Client: The target is a DUF4176 domain-containing protein from Limosilactobacillus: MTKVNLLPMGSLVYLKGGDMKLMIIARGPVFEDDHGETVYADYLGVPHPGGFQPDEGAFFNQDAVDRLIFRGYEDEEEERYQEIYAEWEADLDIKKAKTPE

The starting antibody Fv, numbered sequentially along each chain, is: VH: EVQLVESGGGLVQPGKSLKLSCEASGFIIIISEMHWVRQAPGRGLESVAYILPMSKKQKYADAVKGRFTVSRDNAKNLLFLQMNILKSEDTAMYYCARLDLTRMYWGQGTMVTVSS VL: DIQMTQSPSSLPASLGDRVTINCQASQDIKKALNWYQQKPGKAPKLLIYYARYLNDGVPSRFSGSGSGRDSSFTISSLESEDIGSYYCQQHYKLPITFGPGTKLEIK

The two are predicted to dock like this:
Amino acid sequence: MTKVNLLPMGSLVYLKGGDMKLMIIARGPVFEDDHGETVYADYLGVPHPGGFQPDEGAFFNQDAVDRLIFRGYEDEEEERYQEIYAEWEADLDIKKAKTPE
Amino acid sequence: EVQLVESGGGLVQPGKSLKLSCEASGFIIIISEMHWVRQAPGRGLESVAYILPMSKKQKYADAVKGRFTVSRDNAKNLLFLQMNILKSEDTAMYYCARLDLTRMYWGQGTMVTVSS
Amino acid sequence: DIQMTQSPSSLPASLGDRVTINCQASQDIKKALNWYQQKPGKAPKLLIYYARYLNDGVPSRFSGSGSGRDSSFTISSLESEDIGSYYCQQHYKLPITFGPGTKLEIK
């Protein structure tokens, strides 16, 4: 099991095919997709600079990231989080959500 | 610091309604996996309901389906449990809880007593 | 739903003892298991998460292990403040479910 390399909380990105900056505000969200299935994603992001509005969040995965604009804050807690996340993700039997275009 | 504070418990007669509130600080409820868990006096812990991040659908234990409703006030960062048609077996301490990946955070609980 | 059992249901022990509580799931839950201490009239206090990680501020005499269907919780040397009830809880599948609890008592 390799260590997961998630972007830190507060990171800013552009997605492939998108023109809006997104700030990462959650990692590993478990949610219900459009078909009613329980799935997970790497990230939940919100538009920068306006931030969270109820209908404006986007779930996306690492493979959808086109460009990292700003890497968020990291400290010793991040290392432990990354290790636990890797174990948690490896144990899951729910599907990873596919990133929207 | 993550904190959850439940309120709205009390003594109520069977068949009546009660609405519990959970105020969250240090995190945002709409993007979180949230749980209502209860514990009858001298008994174990039992899941009552849950709601997933960004979801409009709530899930309920069989014992409370059709009687209890979970809702959120996103502007105030509140989670609610509307309890209708209360029965004596609903008597319990009710906890609001958040699951963050693998770690559970709990409120202090609010006591609901259903008695004639 | 995933059913959880615990053994023993009641555990008398002496100060300084090594204490072990076991938890069993009705199906494989991997490491998605938490341990709680509960004092009378208080909310559950998280001690161990994801089978083995010590929660912030929890003394190192507490530990957890296990994976799959069987997990255990250990207090290496019992102290008087450790009296209370202990619960395991799985979060592998929704809804979350709890063991029936173990009362830890001083002999």

Consultant: Every structure, gain, loss and neutral effect here is computed rather than measured.

Client: The first round changes H:leucine 101 to threonine and L:arginine 52 to asparagine. The leucine packs against target Tyr81, Tyr85 and Trp88; the arginine salt-bridges target Glu87. Which binds more strongly, variant or starting design?

Consultant: The starting design, by a wide predicted margin. The variant has no reliable pose. Losing either the aromatic packing or the charge pair could be responsible.

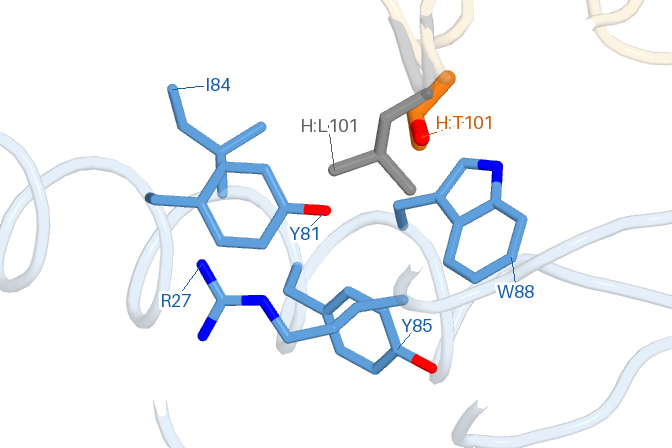
H:leucine 101 to threonine, overlaid on the earlier pose near target Tyr81, Tyr85 and Trp88, with the old side chain gray, the new orange and the target blue. Here and below, any dashes link polar atoms that lie close in one sampled model; the text goes by what most predictions agree on, which may be fewer bonds.

Client: Next come H:isoleucine 30 to leucine, against target Phe52, and H:threonine 102 to valine, against target Ile84 and Trp88. Gain, loss or neutral?

Consultant: A predicted gain, making this the incumbent. Both keep their partners. Valine replaces a hydroxyl with a methyl, which plausibly suits those nonpolar neighbors, but either change could deserve the credit.

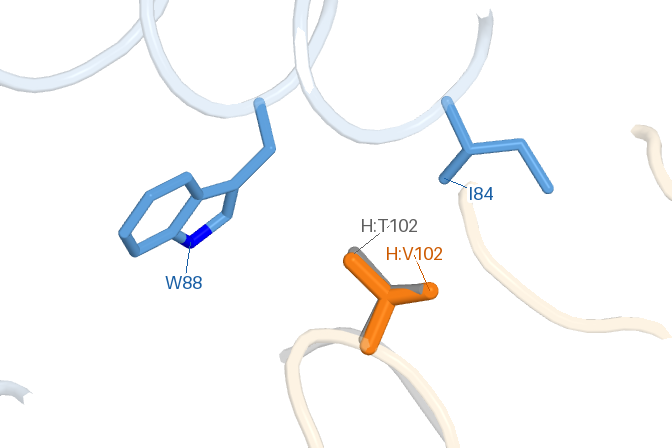
H:threonine 102 to valine, with target Ile84 and Trp88.

Client: L:Lys31 touches target Glu87 and salt-bridges Asp91. So if I change L:lysine 31 to tyrosine, does binding go down?

Consultant: Yes, it drops sharply in the prediction. Tyrosine finds no lasting contact, and L:Tyr92 loses its hydrogen bond to the target's Asp91 backbone. This acidic stretch of helix apparently wants a positive partner.

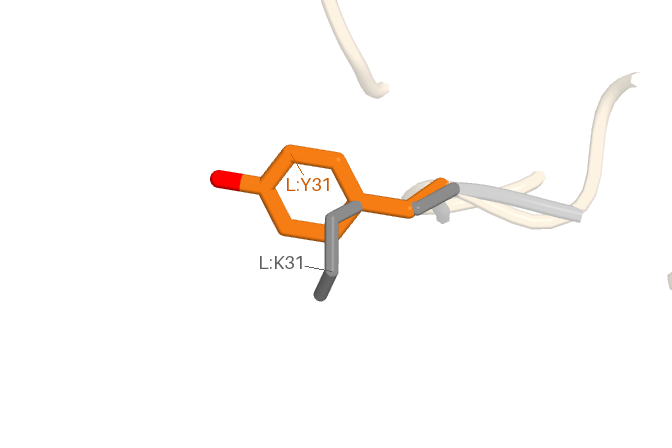
L:lysine 31 to tyrosine, with the old binder overlaid on the new pose and no target residue close enough to draw.

Client: L:Leu94, in CDR-L3, has no steady target contact. Changing L:leucine 94 to arginine would impair recognition. True?

Consultant: Not true; recognition is predicted to improve, and this becomes the incumbent. Arginine only grazes target Val30, so the contacts don't explain the gain.

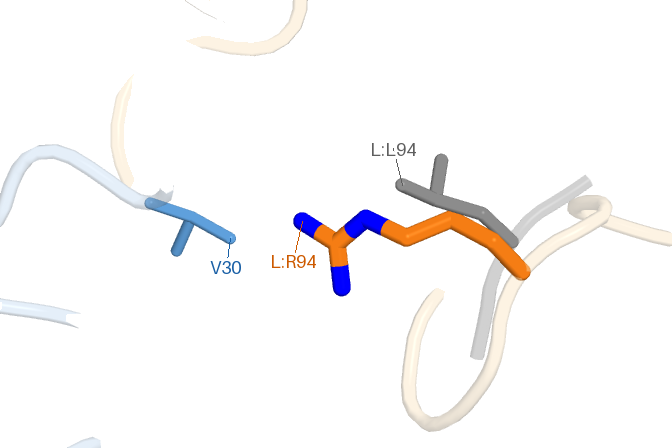
L:leucine 94 to arginine, with target Val30.

Client: Nearby L:Ile96 also lacks a steady contact. How would binding shift with L:isoleucine 96 to leucine?

Consultant: No shift is expected, so the incumbent stays. Leucine likewise stays clear of the target, which probably cannot distinguish the isomers.

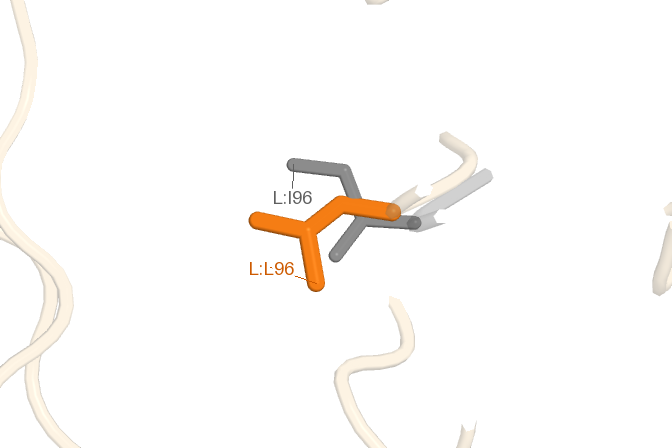
L:isoleucine 96 to leucine, with no target residue close enough to draw.

Client: Rank H:leucine 30 to methionine plus L:lysine 93 to arginine against the incumbent. The leucine rests on target Phe52, and the lysine pairs with target Asp93.

Consultant: They look equivalent in the prediction, so neither change is kept. Methionine still meets the ring and arginine retains the salt bridge, so each seems to do its predecessor's job.

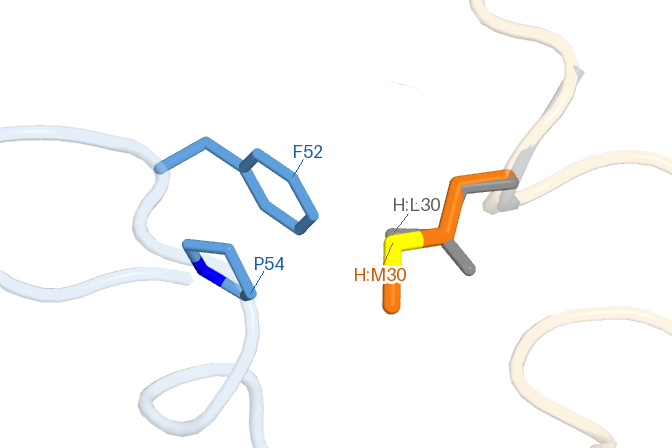
H:leucine 30 to methionine, with target Phe52 and Pro54.

Client: How would you label L:leucine 54 to phenylalanine with L:arginine 94 to lysine? The old residues just brush target Arg80 and Val30, respectively.

Consultant: Neutral, as computed, and the incumbent stands. Phenylalanine makes no stable contact, while lysine still skims Val30 and preserves the charge. Little seems at stake in such marginal contacts.

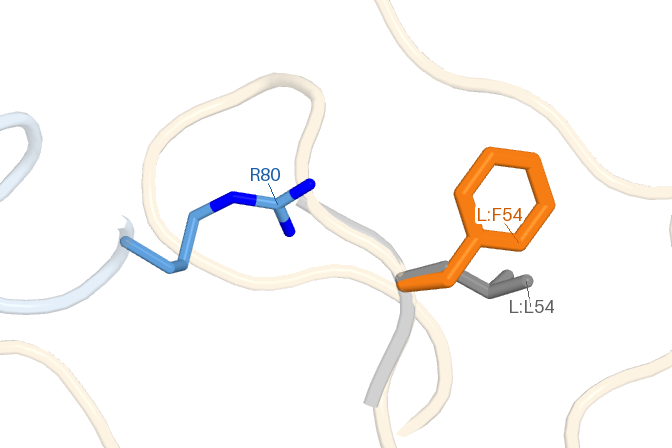
L:leucine 54 to phenylalanine, with target Arg80.

Client: H:Leu101 sits against target Tyr81, Tyr85 and Trp88, and L:Lys30 against Asp91. If I introduce H:leucine 101 to lysine and L:lysine 30 to arginine, does binding fall?

Consultant: Yes, it is predicted to fall. L:Arg30 still meets Asp91. H:Lys101 keeps Tyr85 and Trp88 and hydrogen-bonds to the target's Arg27 backbone, but loses Tyr81. A charge among aromatic rings may cost more than that bond repays, though the two changes aren't separated.

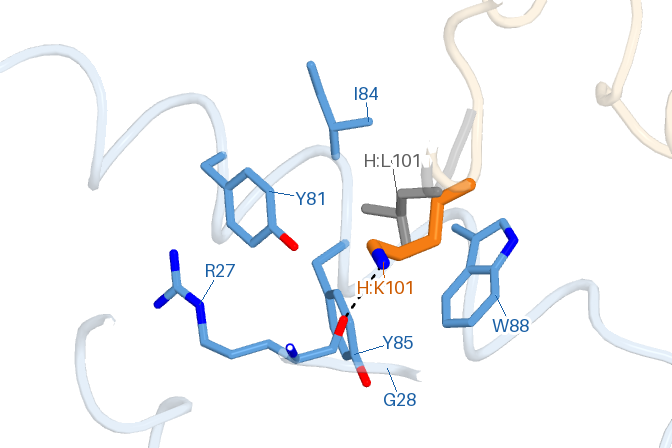
H:leucine 101 to lysine, with target Arg27, Tyr81, Tyr85 and Trp88.

Client: Take H:leucine 101 to isoleucine, in that same aromatic cluster, with L:tyrosine 50 to lysine. The tyrosine lies against target Glu87 and Trp88 and hydrogen-bonds to Asp91. This impairs recognition, true?

Consultant: True, and severely, by the prediction. Isoleucine keeps all three aromatic partners. L:Lys50 touches Glu87 and salt-bridges Asp91 but misses Trp88, while L:Lys31 loses both acids. H:Ile31 also leaves target Phe52, and H:Arg103 approaches the like-charged target Arg80. The new lysine may displace an existing charge pair, though isoleucine's branching could matter too.

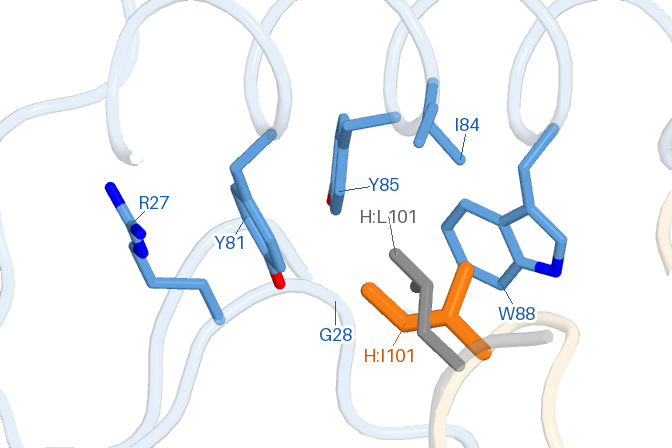
H:leucine 101 to isoleucine, with target Tyr81, Tyr85 and Trp88.

Client: What happens to binding with H:valine 102 to isoleucine and L:lysine 31 to asparagine? Valine contacts target Ile84 and Trp88; lysine engages Glu87 and Asp91.

Consultant: It is expected to weaken greatly. Isoleucine keeps both partners, but asparagine offers Asp91 only a hydrogen bond. L:Tyr49 and L:Tyr53 lose Ile84, and L:Tyr50 loses Trp88, despite some new contacts elsewhere. Given the earlier tyrosine result at L:31, I suspect the missing charge, although the bulkier isoleucine may contribute.

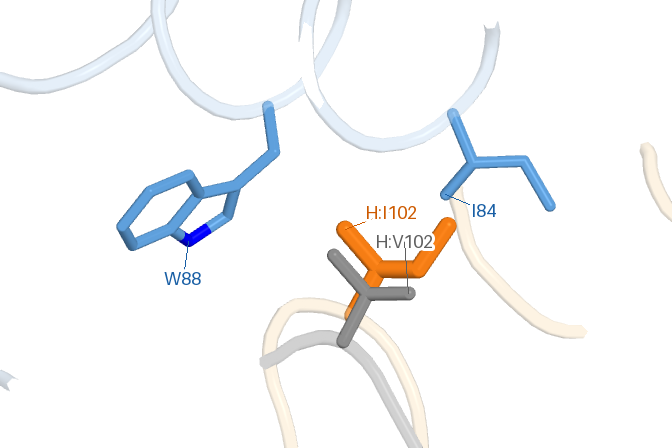
H:valine 102 to isoleucine, with target Ile84 and Trp88.

Client: H:Arg103, in CDR-H3, makes no lasting target contact. Which binds more strongly, H:arginine 103 to lysine or the incumbent?

Consultant: Neither, in the prediction, so arginine stays. Lysine carries the same charge and also has no steady partner, probably leaving the interface undisturbed.

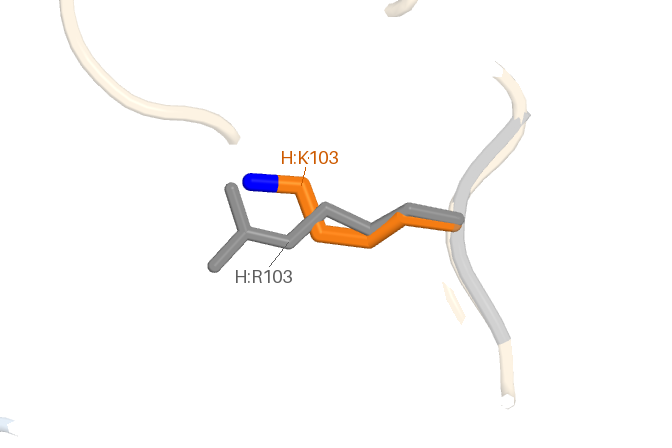
H:arginine 103 to lysine, with no target residue close enough to draw.

Client: Label H:isoleucine 31 to threonine with H:leucine 52 to methionine. The isoleucine packs against target Leu44 and Phe52, the leucine against target Phe31.

Consultant: A large predicted loss. Threonine keeps both neighbors but brings a hydroxyl to a greasy patch. Methionine trades Phe31 for target Val30. Either could loosen the hydrophobic fit.

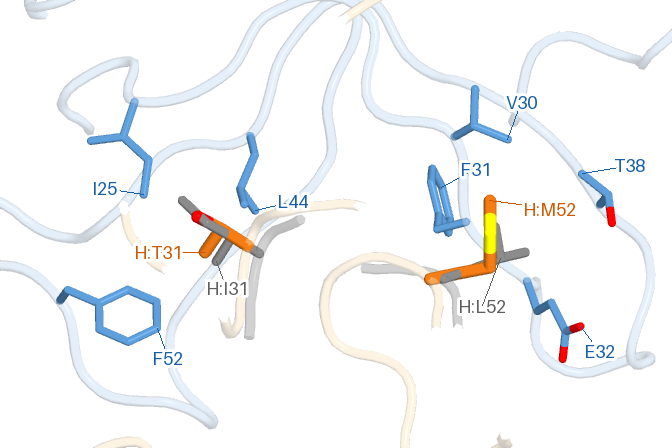
H:isoleucine 31 to threonine and H:leucine 52 to methionine, with target Val30, Phe31, Leu44 and Phe52.

Client: L:Tyr50 touches target Glu87 and Trp88 and hydrogen-bonds to Asp91. L:Tyr92 bonds to Asp91's backbone and rests on target Asp93. With L:tyrosine 50 to phenylalanine and L:tyrosine 92 to glycine, does binding go down?

Consultant: Yes, modelled binding declines. Phenylalanine preserves the packing, while glycine merely brushes target Ile94. Both hydrogen bonds to Asp91 vanish, and a new salt bridge between L:Lys31 and Glu87 apparently cannot compensate. Which tyrosine matters more is unresolved.

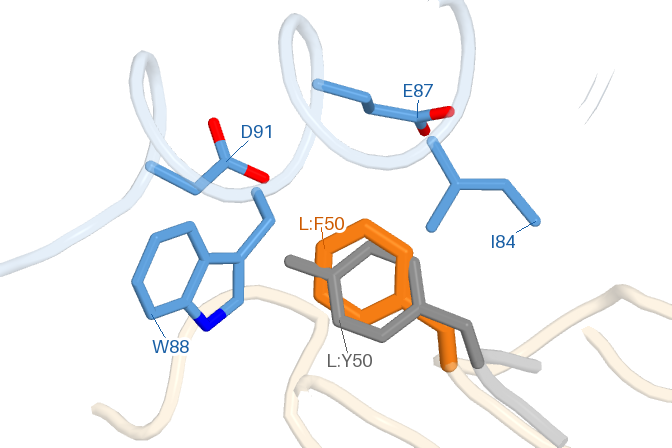
L:tyrosine 50 to phenylalanine, with target Glu87, Trp88 and Asp91.

Client: L:Leu33, in CDR-L1, has no stable target contact. True or false: L:leucine 33 to valine impairs recognition?

Consultant: False; predicted recognition stays steady, and the incumbent remains. Valine also sits away from the target, and the loop seemingly tolerates its smaller size.

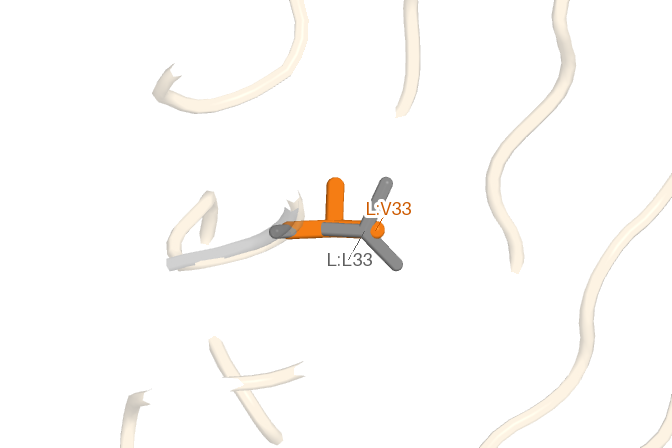
L:leucine 33 to valine, with no target residue close enough to draw.

Client: H:Leu30 leans on target Phe52. How would binding respond to H:leucine 30 to tryptophan?

Consultant: It is not expected to shift, so leucine stays. Tryptophan keeps Phe52 and reaches target Pro54 and Asp55. H:Ile28 gains Phe52 and H:Met54 gains target Leu44, but H:Ile31 loses Phe52. The bulk seems to rearrange the packing without improving it.

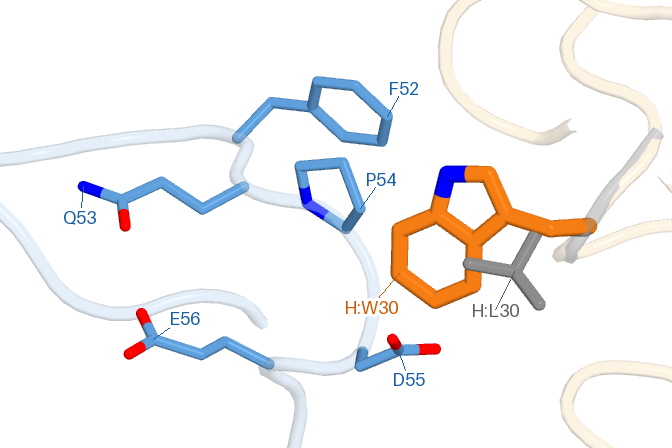
H:leucine 30 to tryptophan, with target Phe52, Pro54 and Asp55.

Client: Rank L:arginine 52 to asparagine plus L:arginine 94 to valine against the incumbent. The first arginine salt-bridges target Glu87; the second grazes target Val30.

Consultant: The incumbent is predicted to bind far more strongly, and the variant has no dependable pose. Both rounds containing L:Asn52 end this way, which points to the Glu87 salt bridge. Neither isolates it, however, and this one also removes an arginine that helped earlier.

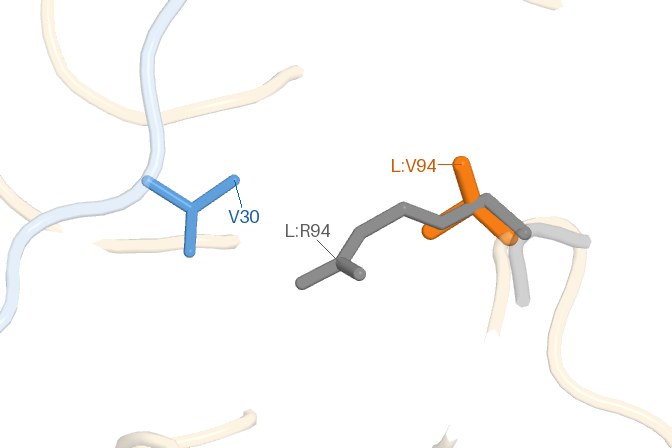
L:arginine 94 to valine, overlaid on the earlier pose near target Val30.

Client: Which design comes out best?

Consultant: The incumbent from round four, carrying H:isoleucine 30 to leucine, H:threonine 102 to valine and L:leucine 94 to arginine. It has a confidently modelled interface and is predicted to bind far better than the start: VH: EVQLVESGGGLVQPGKSLKLSCEASGFIILISEMHWVRQAPGRGLESVAYILPMSKKQKYADAVKGRFTVSRDNAKNLLFLQMNILKSEDTAMYYCARLDLVRMYWGQGTMVTVSS VL: DIQMTQSPSSLPASLGDRVTINCQASQDIKKALNWYQQKPGKAPKLLIYYARYLNDGVPSRFSGSGSGRDSSFTISSLESEDIGSYYCQQHYKRPITFGPGTKLEIK

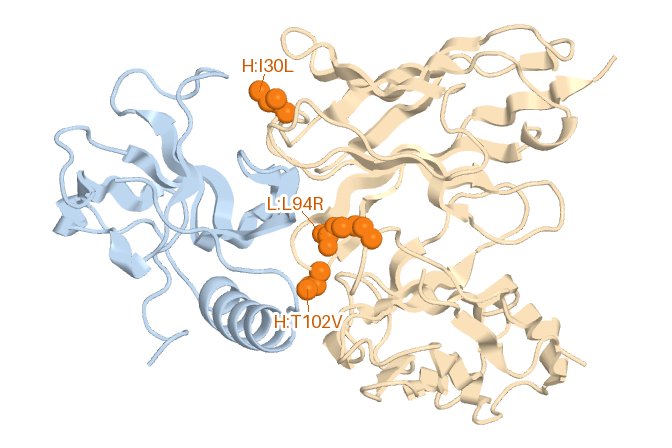
The final complex, with the target pale blue, the binder pale orange and side chains that differ from the start as orange spheres.

Client: What does this target want from a binder?

Consultant: The predictions favor nonpolar side chains on the target helix bearing Tyr81, Ile84, Tyr85 and Trp88, supplied by H:Leu101 and H:Val102. They also favor hydrophobic packing by H:Ile31 on target Leu44 and Phe52, and by H:Leu52 on target Phe31. H:30 accepts several hydrophobic residues, with no predicted reward for extra bulk.

The target's Glu87, Asp91 and Asp93 call for positive charges at L:31, L:52 and L:93, alongside tyrosines at L:50 and L:92 that both pack and hydrogen-bond. L:Lys31 has the clearest support, since it was changed alone; most other preferences rest on paired changes. At L:94 the predictions favor arginine, or apparently lysine, despite minimal contact.

They argue against removing those charges or tyrosines, and against polar residues at H:31 or H:101. Conservative changes away from the target offer no predicted benefit.